The target is a FAS1 domain-containing protein from Burkholderiales.

Target sequence: MKTHSLPALLFAATLALSAGTANASDLVDTADTSGGFKMFLASVKAAGMTDSLRHQGPFTVFAPSDEAFAKLPEGEVESLMKDKAKLARMLSRHIVPGKLLVAEVKPGPVKTIQGDSIKLTSDNGMITVDGARVTQSDLKADNGVIQVIDKVILP

Starting minibinder: SDEEFLRKYYDDEEELRRFKRLVEEGRYREALRMLLERMLAKIKELRAEGAPREEVREYILEMLDVYMTQDVPTDDEEIEVLIEAMKLMKQ

Predicted starting complex, target first:
């Protein structure tokens, strides 16, 4: 029944970067292997949403980069991290049902998994999501796709 | 290696042995918290020593990576440690 020790997990993170990423990767694995989403993924774990992103879908995840996440005001980060339900609501605005590849994006509102809407724009291949710009597109996972954005989507 | 990684953070042999004992005993929640606290302390030392912002950032991101990759439930003290690390990212 023994699966991992902390030292072995540290090595496994390094190996995942180098070895086992080509097939059968969920949204969490894909974001982790891509790198640059450590603040977002840590927030997903703190909100208790990791299993949903691994096992449900298909989803499109508008994932803020670490640089984008760091732009949040300090008080906002603390407020979100101390309130699990509030954090989950914020993160849910980044997730829409279905696989939305950037070539298939139609401007207009789209419903999130929480049921509220976010606004997509498309102008000469430049996509925005509630004003956040997609900077890297179509990171494919088994259960969805990741679109990298330059700002956190706030309610 | 695991040993090289741990030596990056642990200078005190007794502290390192205590961490390893927690892991050997299967006390992973306590071990993870101890490790995250040690990593945060290292980040604060680097900041106080005037290390370059990008170096400090790399240490913070490594700490977040350790947190999110472990299959261990989050507790309230870990949240406070994470908040401090995220605040330091902005500096």
């Amino acid at each position: 029944m023994k699966t991992h020790s902390l030292p072995a997990l540290l090595f496994a993170a390094t190996l995942a970067l180098s070895a086992g990423t080509a097939n059968a990767s969920d949204l969490v694995d894909t974001a982790d292997t891509s790198g640059g989403f450590k603040m977002f993924l840590a927030s997903v774990k703190a909100a208790g949403m990791t299993d949903s992103l691994r096992h449900q879908g298909p989803f499109t995840v508008f994932a803020p980069s670490d640089e984008a996440f760091a732009k949040l005001p300090e008080g906002e980060v603390e407020s979100l991290m101390k309130d699990k339900a509030k954090l989950a609501r914020m993160l849910s605005r980044h997730i829409v049902p279905g696989k939305l590849l950037v070539a298939e994006v139609k401007p207009g509102p789209v419903k999130t998994i929480q049921g509220d809407s976010i606004k997509l724009t498309s102008d000469n291949g430049m996509i925005t999501v509630d004003g956040a710009r997609v900077t890297q597109s179509d990171l494919k996972a088994d259960n969805g796709v990741i679109q990298v954005i330059d700002k956190v989507i706030l309610p | 290696s695991d040993e090289e990684f741990l030596r990056k953070y642990y200078d005190d042999e007794e502290e390192l042995r205590r961490f390893k004992r927690l892991v050997e005993e299967g006390r992973y929640r306590e071990a993870l918290r101890m490790l995250l606290e040690r990593m945060l302390a290292k980040i604060k030392e680097l900041r106080a020593e005037g290390a370059p912002r990008e170096e400090v950032r790399e240490y913070i991101l490594e700490m977040l990576d350790v947190y999110m990759t472990q299959d261990v439930p989050t507790d309230d003290e870990e949240i406070e440690v994470l908040i401090e690390a995220m605040k330091l990212m902005k500096q």

All the structures and binding effects that follow are computed, and none has been measured.

## Round 1: positions 19 and 82

We begin with asparagine in place of the binder's Phe19 and arginine in place of Leu82. Together they are predicted to impair binding severely, leaving no reliable bound arrangement. Phe19 has no consistent target contact, while Leu82, in helix 5, rests against the target's Met81. Both changes trade a hydrophobic side chain for a polar one, and we cannot separate their effects. The starting design remains our reference.

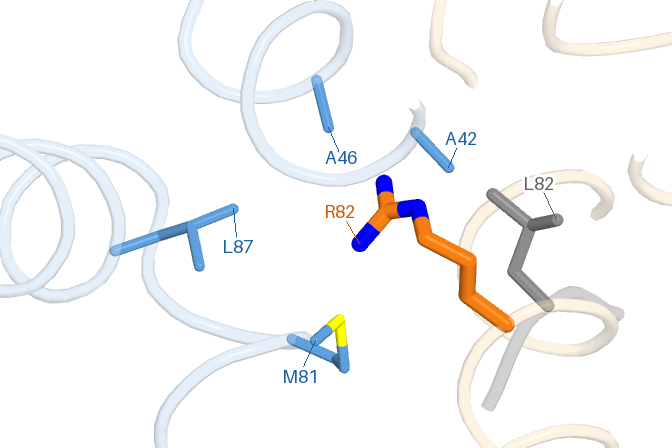
Arginine in place of binder Leu82 near target Ala42, Ala46, Met81 and Leu87, with the old side chain gray, the new one orange and target residues blue. Dashes in these pictures mark polar contacts in a single prediction; the discussion ignores those that don't recur across predictions.

## Round 2: position 82

Now we put tyrosine in place of the binder's Leu82. This is expected to reduce affinity sharply, and again the binder finds no convincing placement. Leucine's spot against the target's Met81 may not accommodate a large ring with a polar tip.

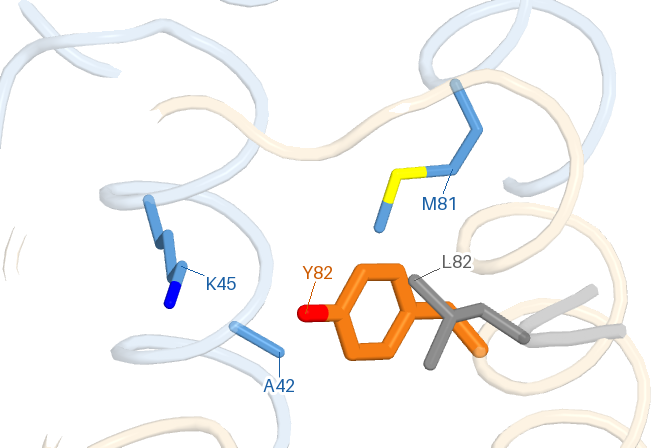
Tyrosine in place of binder Leu82, with target Ala42, Lys45 and Met81.

## Round 3: positions 79 and 83

Alanine in place of the binder's Ile79, with arginine in place of Ile83, is predicted to be strongly deleterious. Both isoleucines lie against the target's Met81. Alanine loses that contact, while arginine keeps Met81 and Glu78 but lets go of Lys82. The binder shifts, and its Val72 loses a backbone hydrogen bond to target Lys45. Thinner hydrophobic cover over Met81 is a plausible cause, though either change could be responsible.

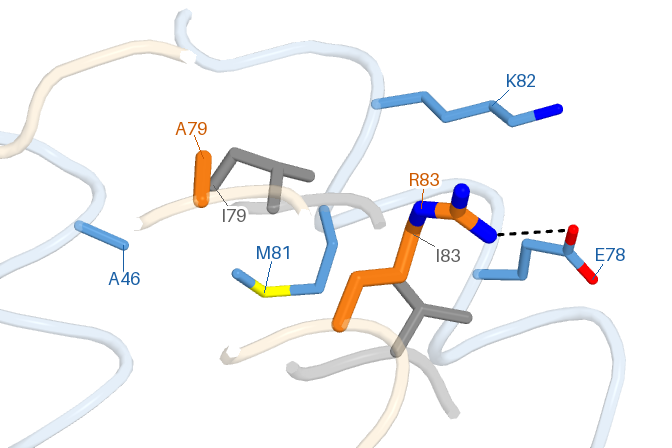
Alanine and arginine in place of binder Ile79 and Ile83, with target Ala46, Glu78, Met81 and Lys82.

## Round 4: positions 1 and 19

Next comes isoleucine in place of both Ser1 and Phe19 of the binder, a pair predicted to impair binding. Neither position touches the target consistently, before or after. Binder Leu61 does lose target Asp66, but the contacts offer no real explanation.

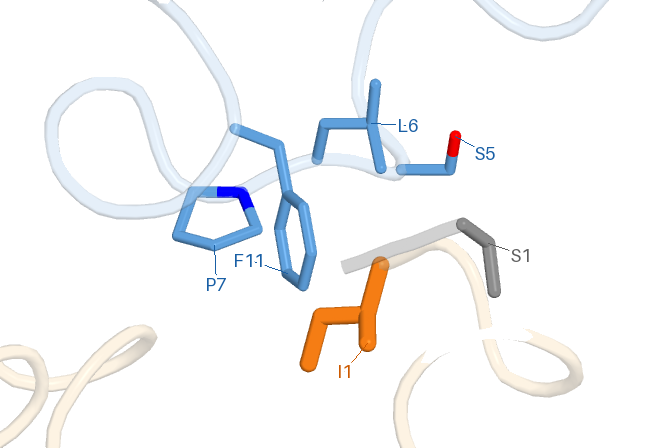
Isoleucine in place of binder Ser1, with target Ser5, Leu6, Pro7 and Phe11.

## Round 5: position 2

Glutamate in place of the binder's Asp2, in helix 1, is predicted to be neutral. The longer side chain keeps its negative charge and stays against the target's Phe11, but leaves Pro7. That contact seems dispensable, and we keep the reference.

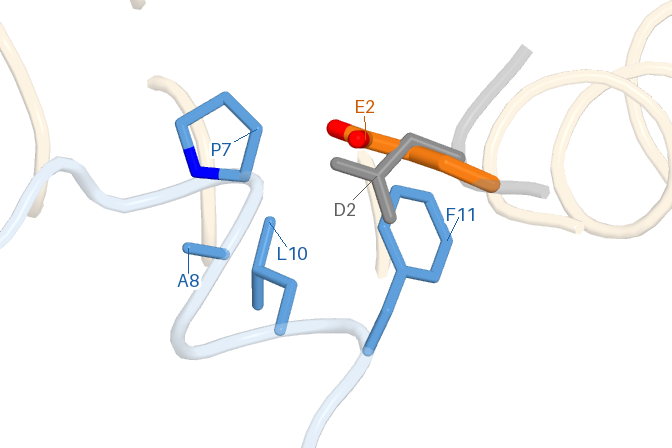
Glutamate in place of binder Asp2, with target Pro7, Ala8, Leu10 and Phe11.

## Round 6: position 64

In helix 4 of the binder, we try lysine in place of Leu64. Affinity is expected to fall steeply. Leucine sits against the target's Lys38, Met39 and Ala42, whereas lysine makes no lasting contact and the binder docks differently. A positive charge probably fits poorly on a largely nonpolar patch bordered by another lysine.

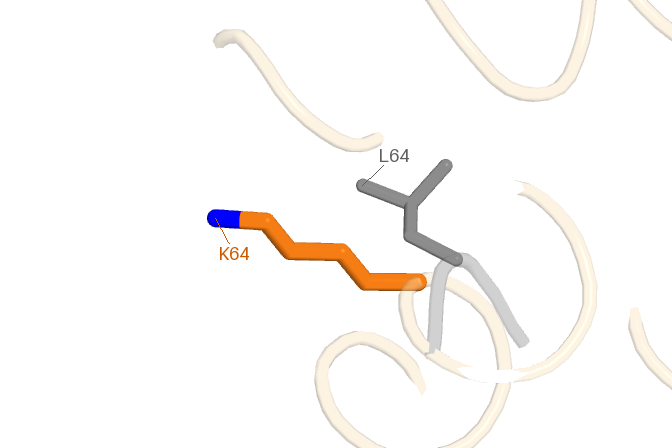
Lysine in place of binder Leu64, with the old binder laid onto the new pose and no target residue close enough to draw.

## Round 7: position 64

At the same binder position, we try phenylalanine in place of Leu64. This is expected to enhance affinity. The ring meets the same target residues, Lys38, Met39 and Ala42, and presumably covers them more fully with its broad nonpolar face. The gain comes even though the binder's Lys87 loses its salt bridge to target Glu74. The Phe64 design becomes the reference.

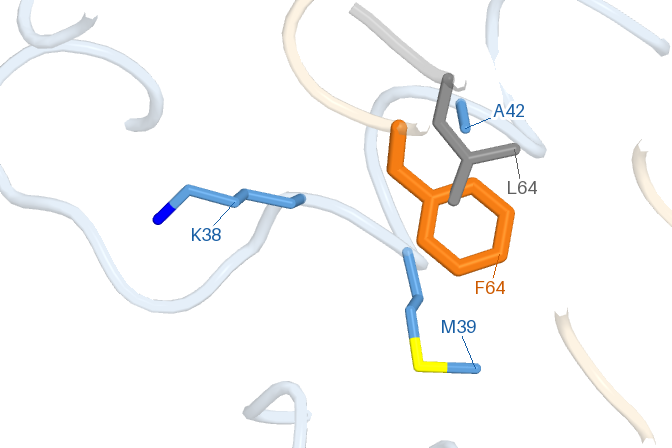
Phenylalanine in place of binder Leu64, with target Lys38, Met39 and Ala42.

## Round 8: position 64

Glycine in place of the binder's Phe64 is predicted to be highly deleterious, and no dependable complex emerges. With no side chain here, nothing replaces the ring against the target's Lys38, Met39 and Ala42. Glycine also tends to destabilize helices, which may add to the damage.

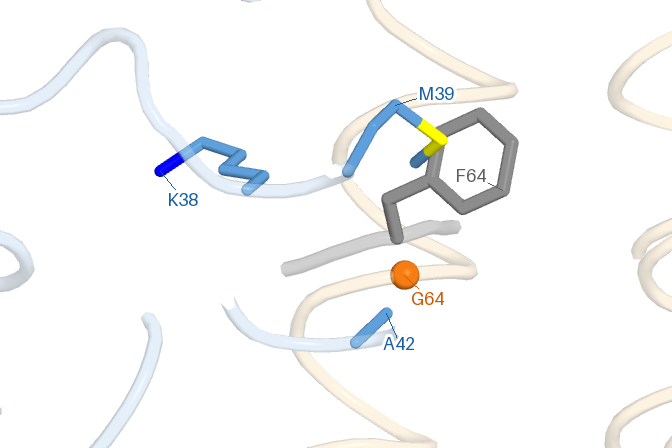
Glycine in place of binder Phe64, with target Lys38, Met39 and Ala42.

## Round 9: positions 61 and 64

Here the binder takes phenylalanine in place of Leu61 and tyrosine in place of Phe64. The combination is expected to reduce affinity. Tyr64 keeps the old ring's partners, while Phe61 holds on to target Lys38 but loses Asp66. Binder Met68 also moves from target Asp32 toward Lys45, and Val72 loses its backbone hydrogen bond. Crowding or the added hydroxyl could be at fault, and we stay with Leu61 and Phe64.

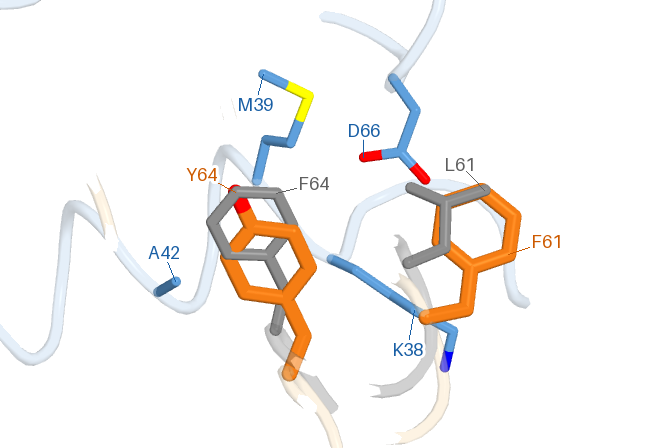
Phenylalanine and tyrosine in place of binder Leu61 and Phe64, with target Lys38, Met39, Ala42 and Asp66.

## Round 10: position 90

Near the end of the binder's helix 5, leucine in place of Lys90 is predicted to impair binding. Lysine hydrogen-bonds to the backbone of the target's Ala70 and Leu72 and lies along Glu74. Leucine turns instead to Met39, Phe69 and Ala70, and some helix 4 contacts fall away. The new hydrophobic contacts apparently do not make up for the lost hydrogen bonds.

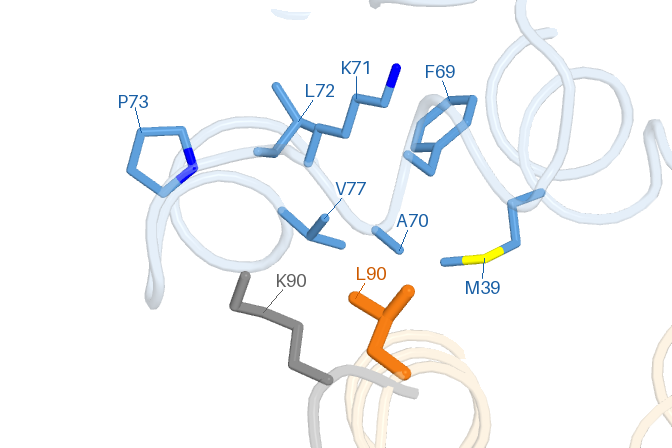
Leucine in place of binder Lys90, with target Met39, Phe69, Ala70, Leu72 and their neighbors.

## Round 11: positions 68 and 89

We now combine tyrosine in place of the binder's Met68 with phenylalanine in place of Met89. The pair is predicted to improve binding. In helix 4, Tyr68 keeps methionine's contacts with the target's Asp32, Leu41 and Ala42, extends to Lys38 and Lys45, and hydrogen-bonds to Asp32. A ring tipped with a hydroxyl seems well matched to this nonpolar surface with a charged edge. In helix 5, Phe89 meets target Met39 and Ala70, as methionine does.

Tyr68 shows the more visible difference, but the credit belongs to the pair. Both changes enter the new reference, alongside Phe64.

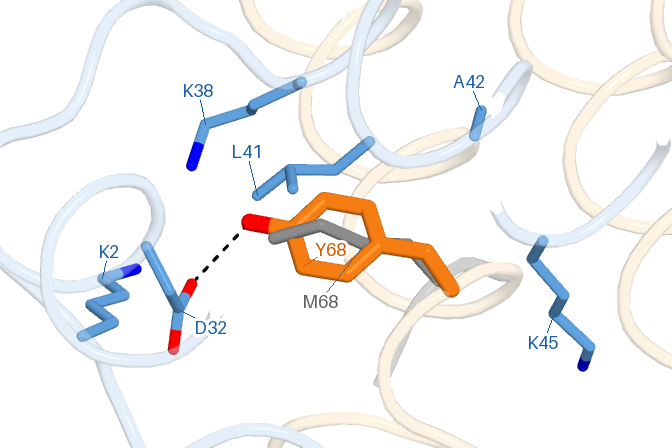
Tyrosine in place of binder Met68, with target Asp32, Lys38, Leu41, Ala42 and Lys45.

## Round 12: position 62

With glutamine in place of the binder's Glu62, predicted binding is essentially unchanged. The glutamate, in helix 4, has no regular target partner, and glutamine only grazes the target's His4. The charge seems to matter little here, and the reference stands.

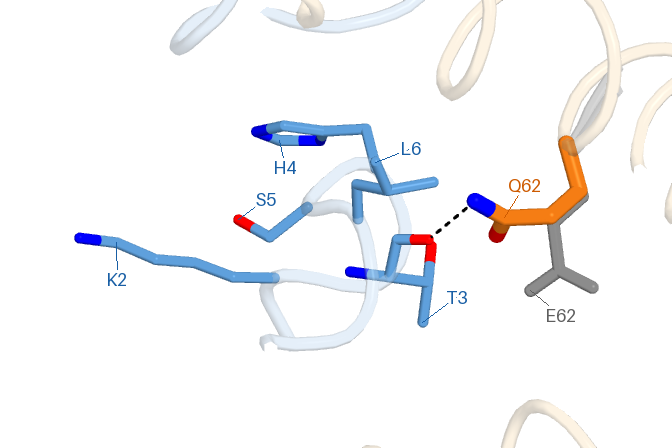
Glutamine in place of binder Glu62, with target His4 and its neighbors.

## Round 13: position 28

In the binder's helix 3, histidine in place of Tyr28 is predicted to be neutral. Tyrosine leans on the target's Leu10, and histidine on the adjacent Phe11. One contact with this hydrophobic loop appears about as good as the other, so Tyr28 stays.

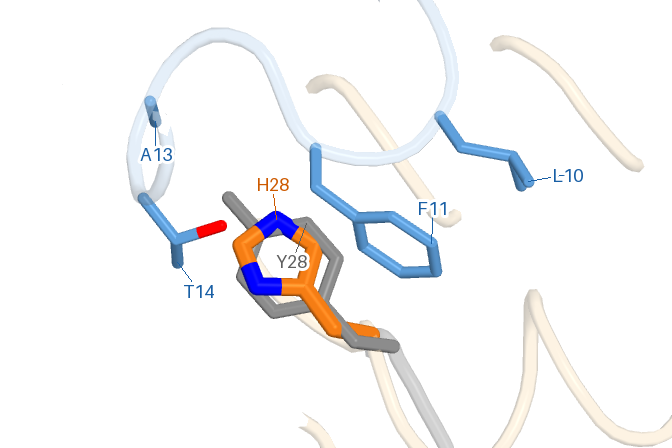
Histidine in place of binder Tyr28, with target Leu10, Phe11, Ala13 and Thr14.

## Round 14: position 89

Tyrosine in place of the binder's Phe89 is expected to leave affinity about where it is. The ring still lies against the target's Met39 and Ala70, and the hydroxyl adds a hydrogen bond to Glu67. That bond may only repay the cost of displacing water. We retain phenylalanine.

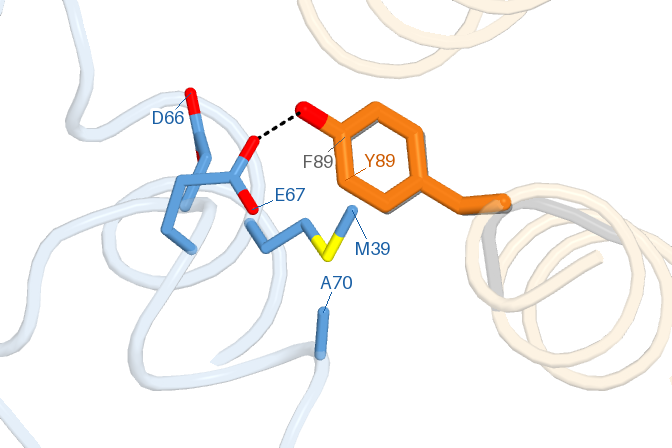
Tyrosine in place of binder Phe89, with target Met39, Asp66, Glu67 and Ala70.

## Round 15: position 86

Alanine in place of the binder's Met86, in helix 5, is predicted to be deleterious. Methionine reaches into a hydrophobic cluster formed by the target's Met39, Phe69, Val77 and Met81, while alanine reaches only Val77. Helix 4 gains some contacts but loses the salt bridge from Asp65 to target Lys38 and the hydrogen bond from Tyr68 to target Asp32. The likely problem is an underfilled pocket.

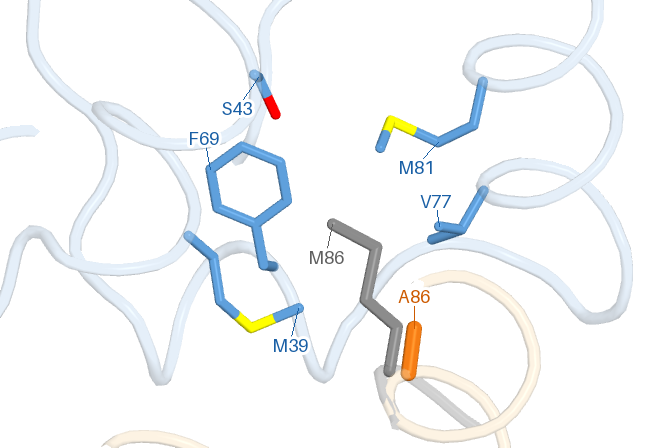
Alanine in place of binder Met86, with target Met39, Ser43, Phe69, Val77 and Met81.

## Round 16: position 68

We return to helix 4 with aspartate in place of the binder's Tyr68, which is expected to reduce affinity. Aspartate keeps the target's Leu41 and Ala42 and hydrogen-bonds to the Ala42 backbone, but gives up Asp32, Lys38 and Lys45. It is probably too short to span the site, and its charge is a poor match for Asp32.

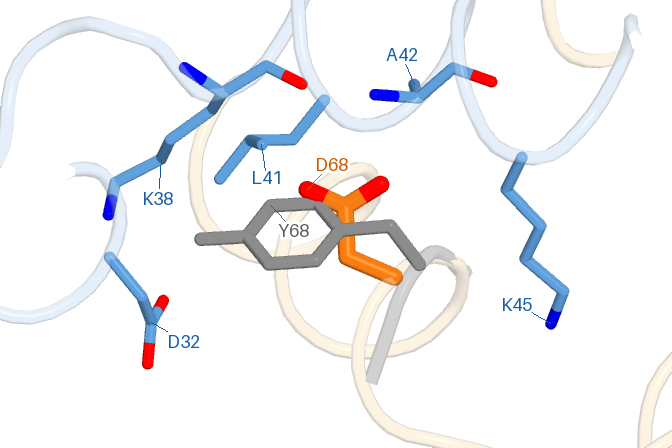
Aspartate in place of binder Tyr68, with target Asp32, Lys38, Leu41, Ala42 and Lys45.

## Round 17: position 82

Proline in place of the binder's Leu82 is predicted to impair binding. It still touches the target's Met81, although binder Tyr67 loses a hydrogen bond to the backbone of target Ala46. Proline lacks the amide hydrogen that a helix relies on, so it may distort helix 5. Taken with round 2, this suggests that the position needs a well-fitting side chain that also suits a helix.

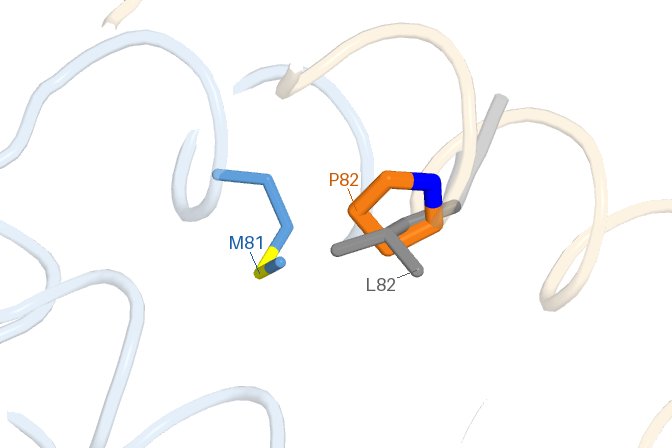
Proline in place of binder Leu82, with target Met81.

## Round 18: position 86

For phenylalanine in place of the binder's Met86, the predicted effect is neutral. The ring engages the same target cluster of Met39, Phe69, Val77 and Met81. Since alanine falls short here, the pocket seems to need hydrophobic bulk, which either larger residue supplies. Met86 stays.

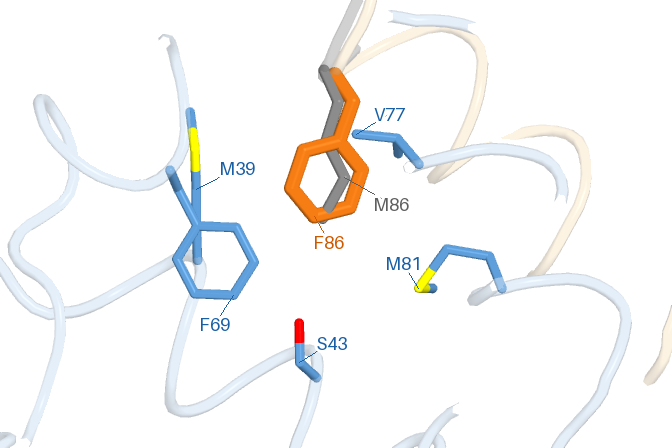
Phenylalanine in place of binder Met86, with target Met39, Ser43, Phe69, Val77 and Met81.

## What the target wants

The best design overall is the reference from round 11, carrying Phe64, Tyr68 and Phe89. Its interface is modelled with confidence, and it is predicted to bind far better than the starting design.

Final sequence: SDEEFLRKYYDDEEELRRFKRLVEEGRYREALRMLLERMLAKIKELRAEGAPREEVREYILEMFDVYYTQDVPTDDEEIEVLIEAMKLFKQ

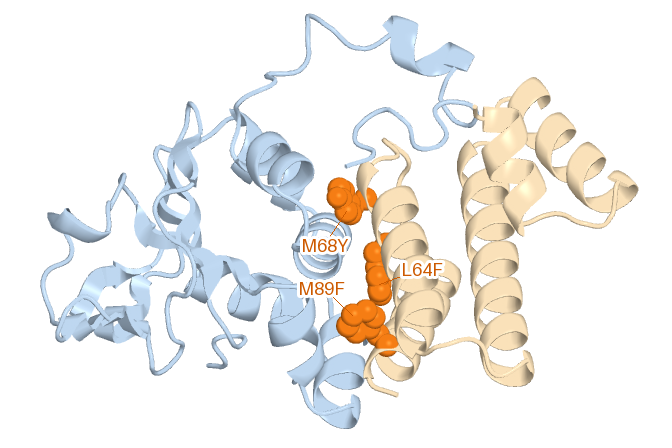
The whole final complex, with the target pale blue, the binder pale orange and the side chains that differ from the start as orange spheres.

The predictions favor a binder whose helices 4 and 5 carry the interface. On helix 4, they favor phenylalanine at position 64, over the target's Lys38, Met39 and Ala42. At position 68 they favor a large side chain such as tyrosine, which covers target Leu41 and hydrogen-bonds to Asp32.

On helix 5, they favor leucine at 82 against target Met81, with the isoleucines at 79 and 83 kept beside it, though those were tested only together. Position 86 takes methionine or phenylalanine, and 89 takes phenylalanine or tyrosine. Lysine is preferred to leucine at 90, where it can bond to the target's backbone. Binder positions 2, 28 and 62 tolerate the modest changes tried.

The predictions argue against lysine or glycine at 64, aspartate at 68, tyrosine or proline at 82, and alanine at 86. Overall, they favor filling the target's nonpolar patches with side chains that fit, while preserving the hydrogen bonds around their edges.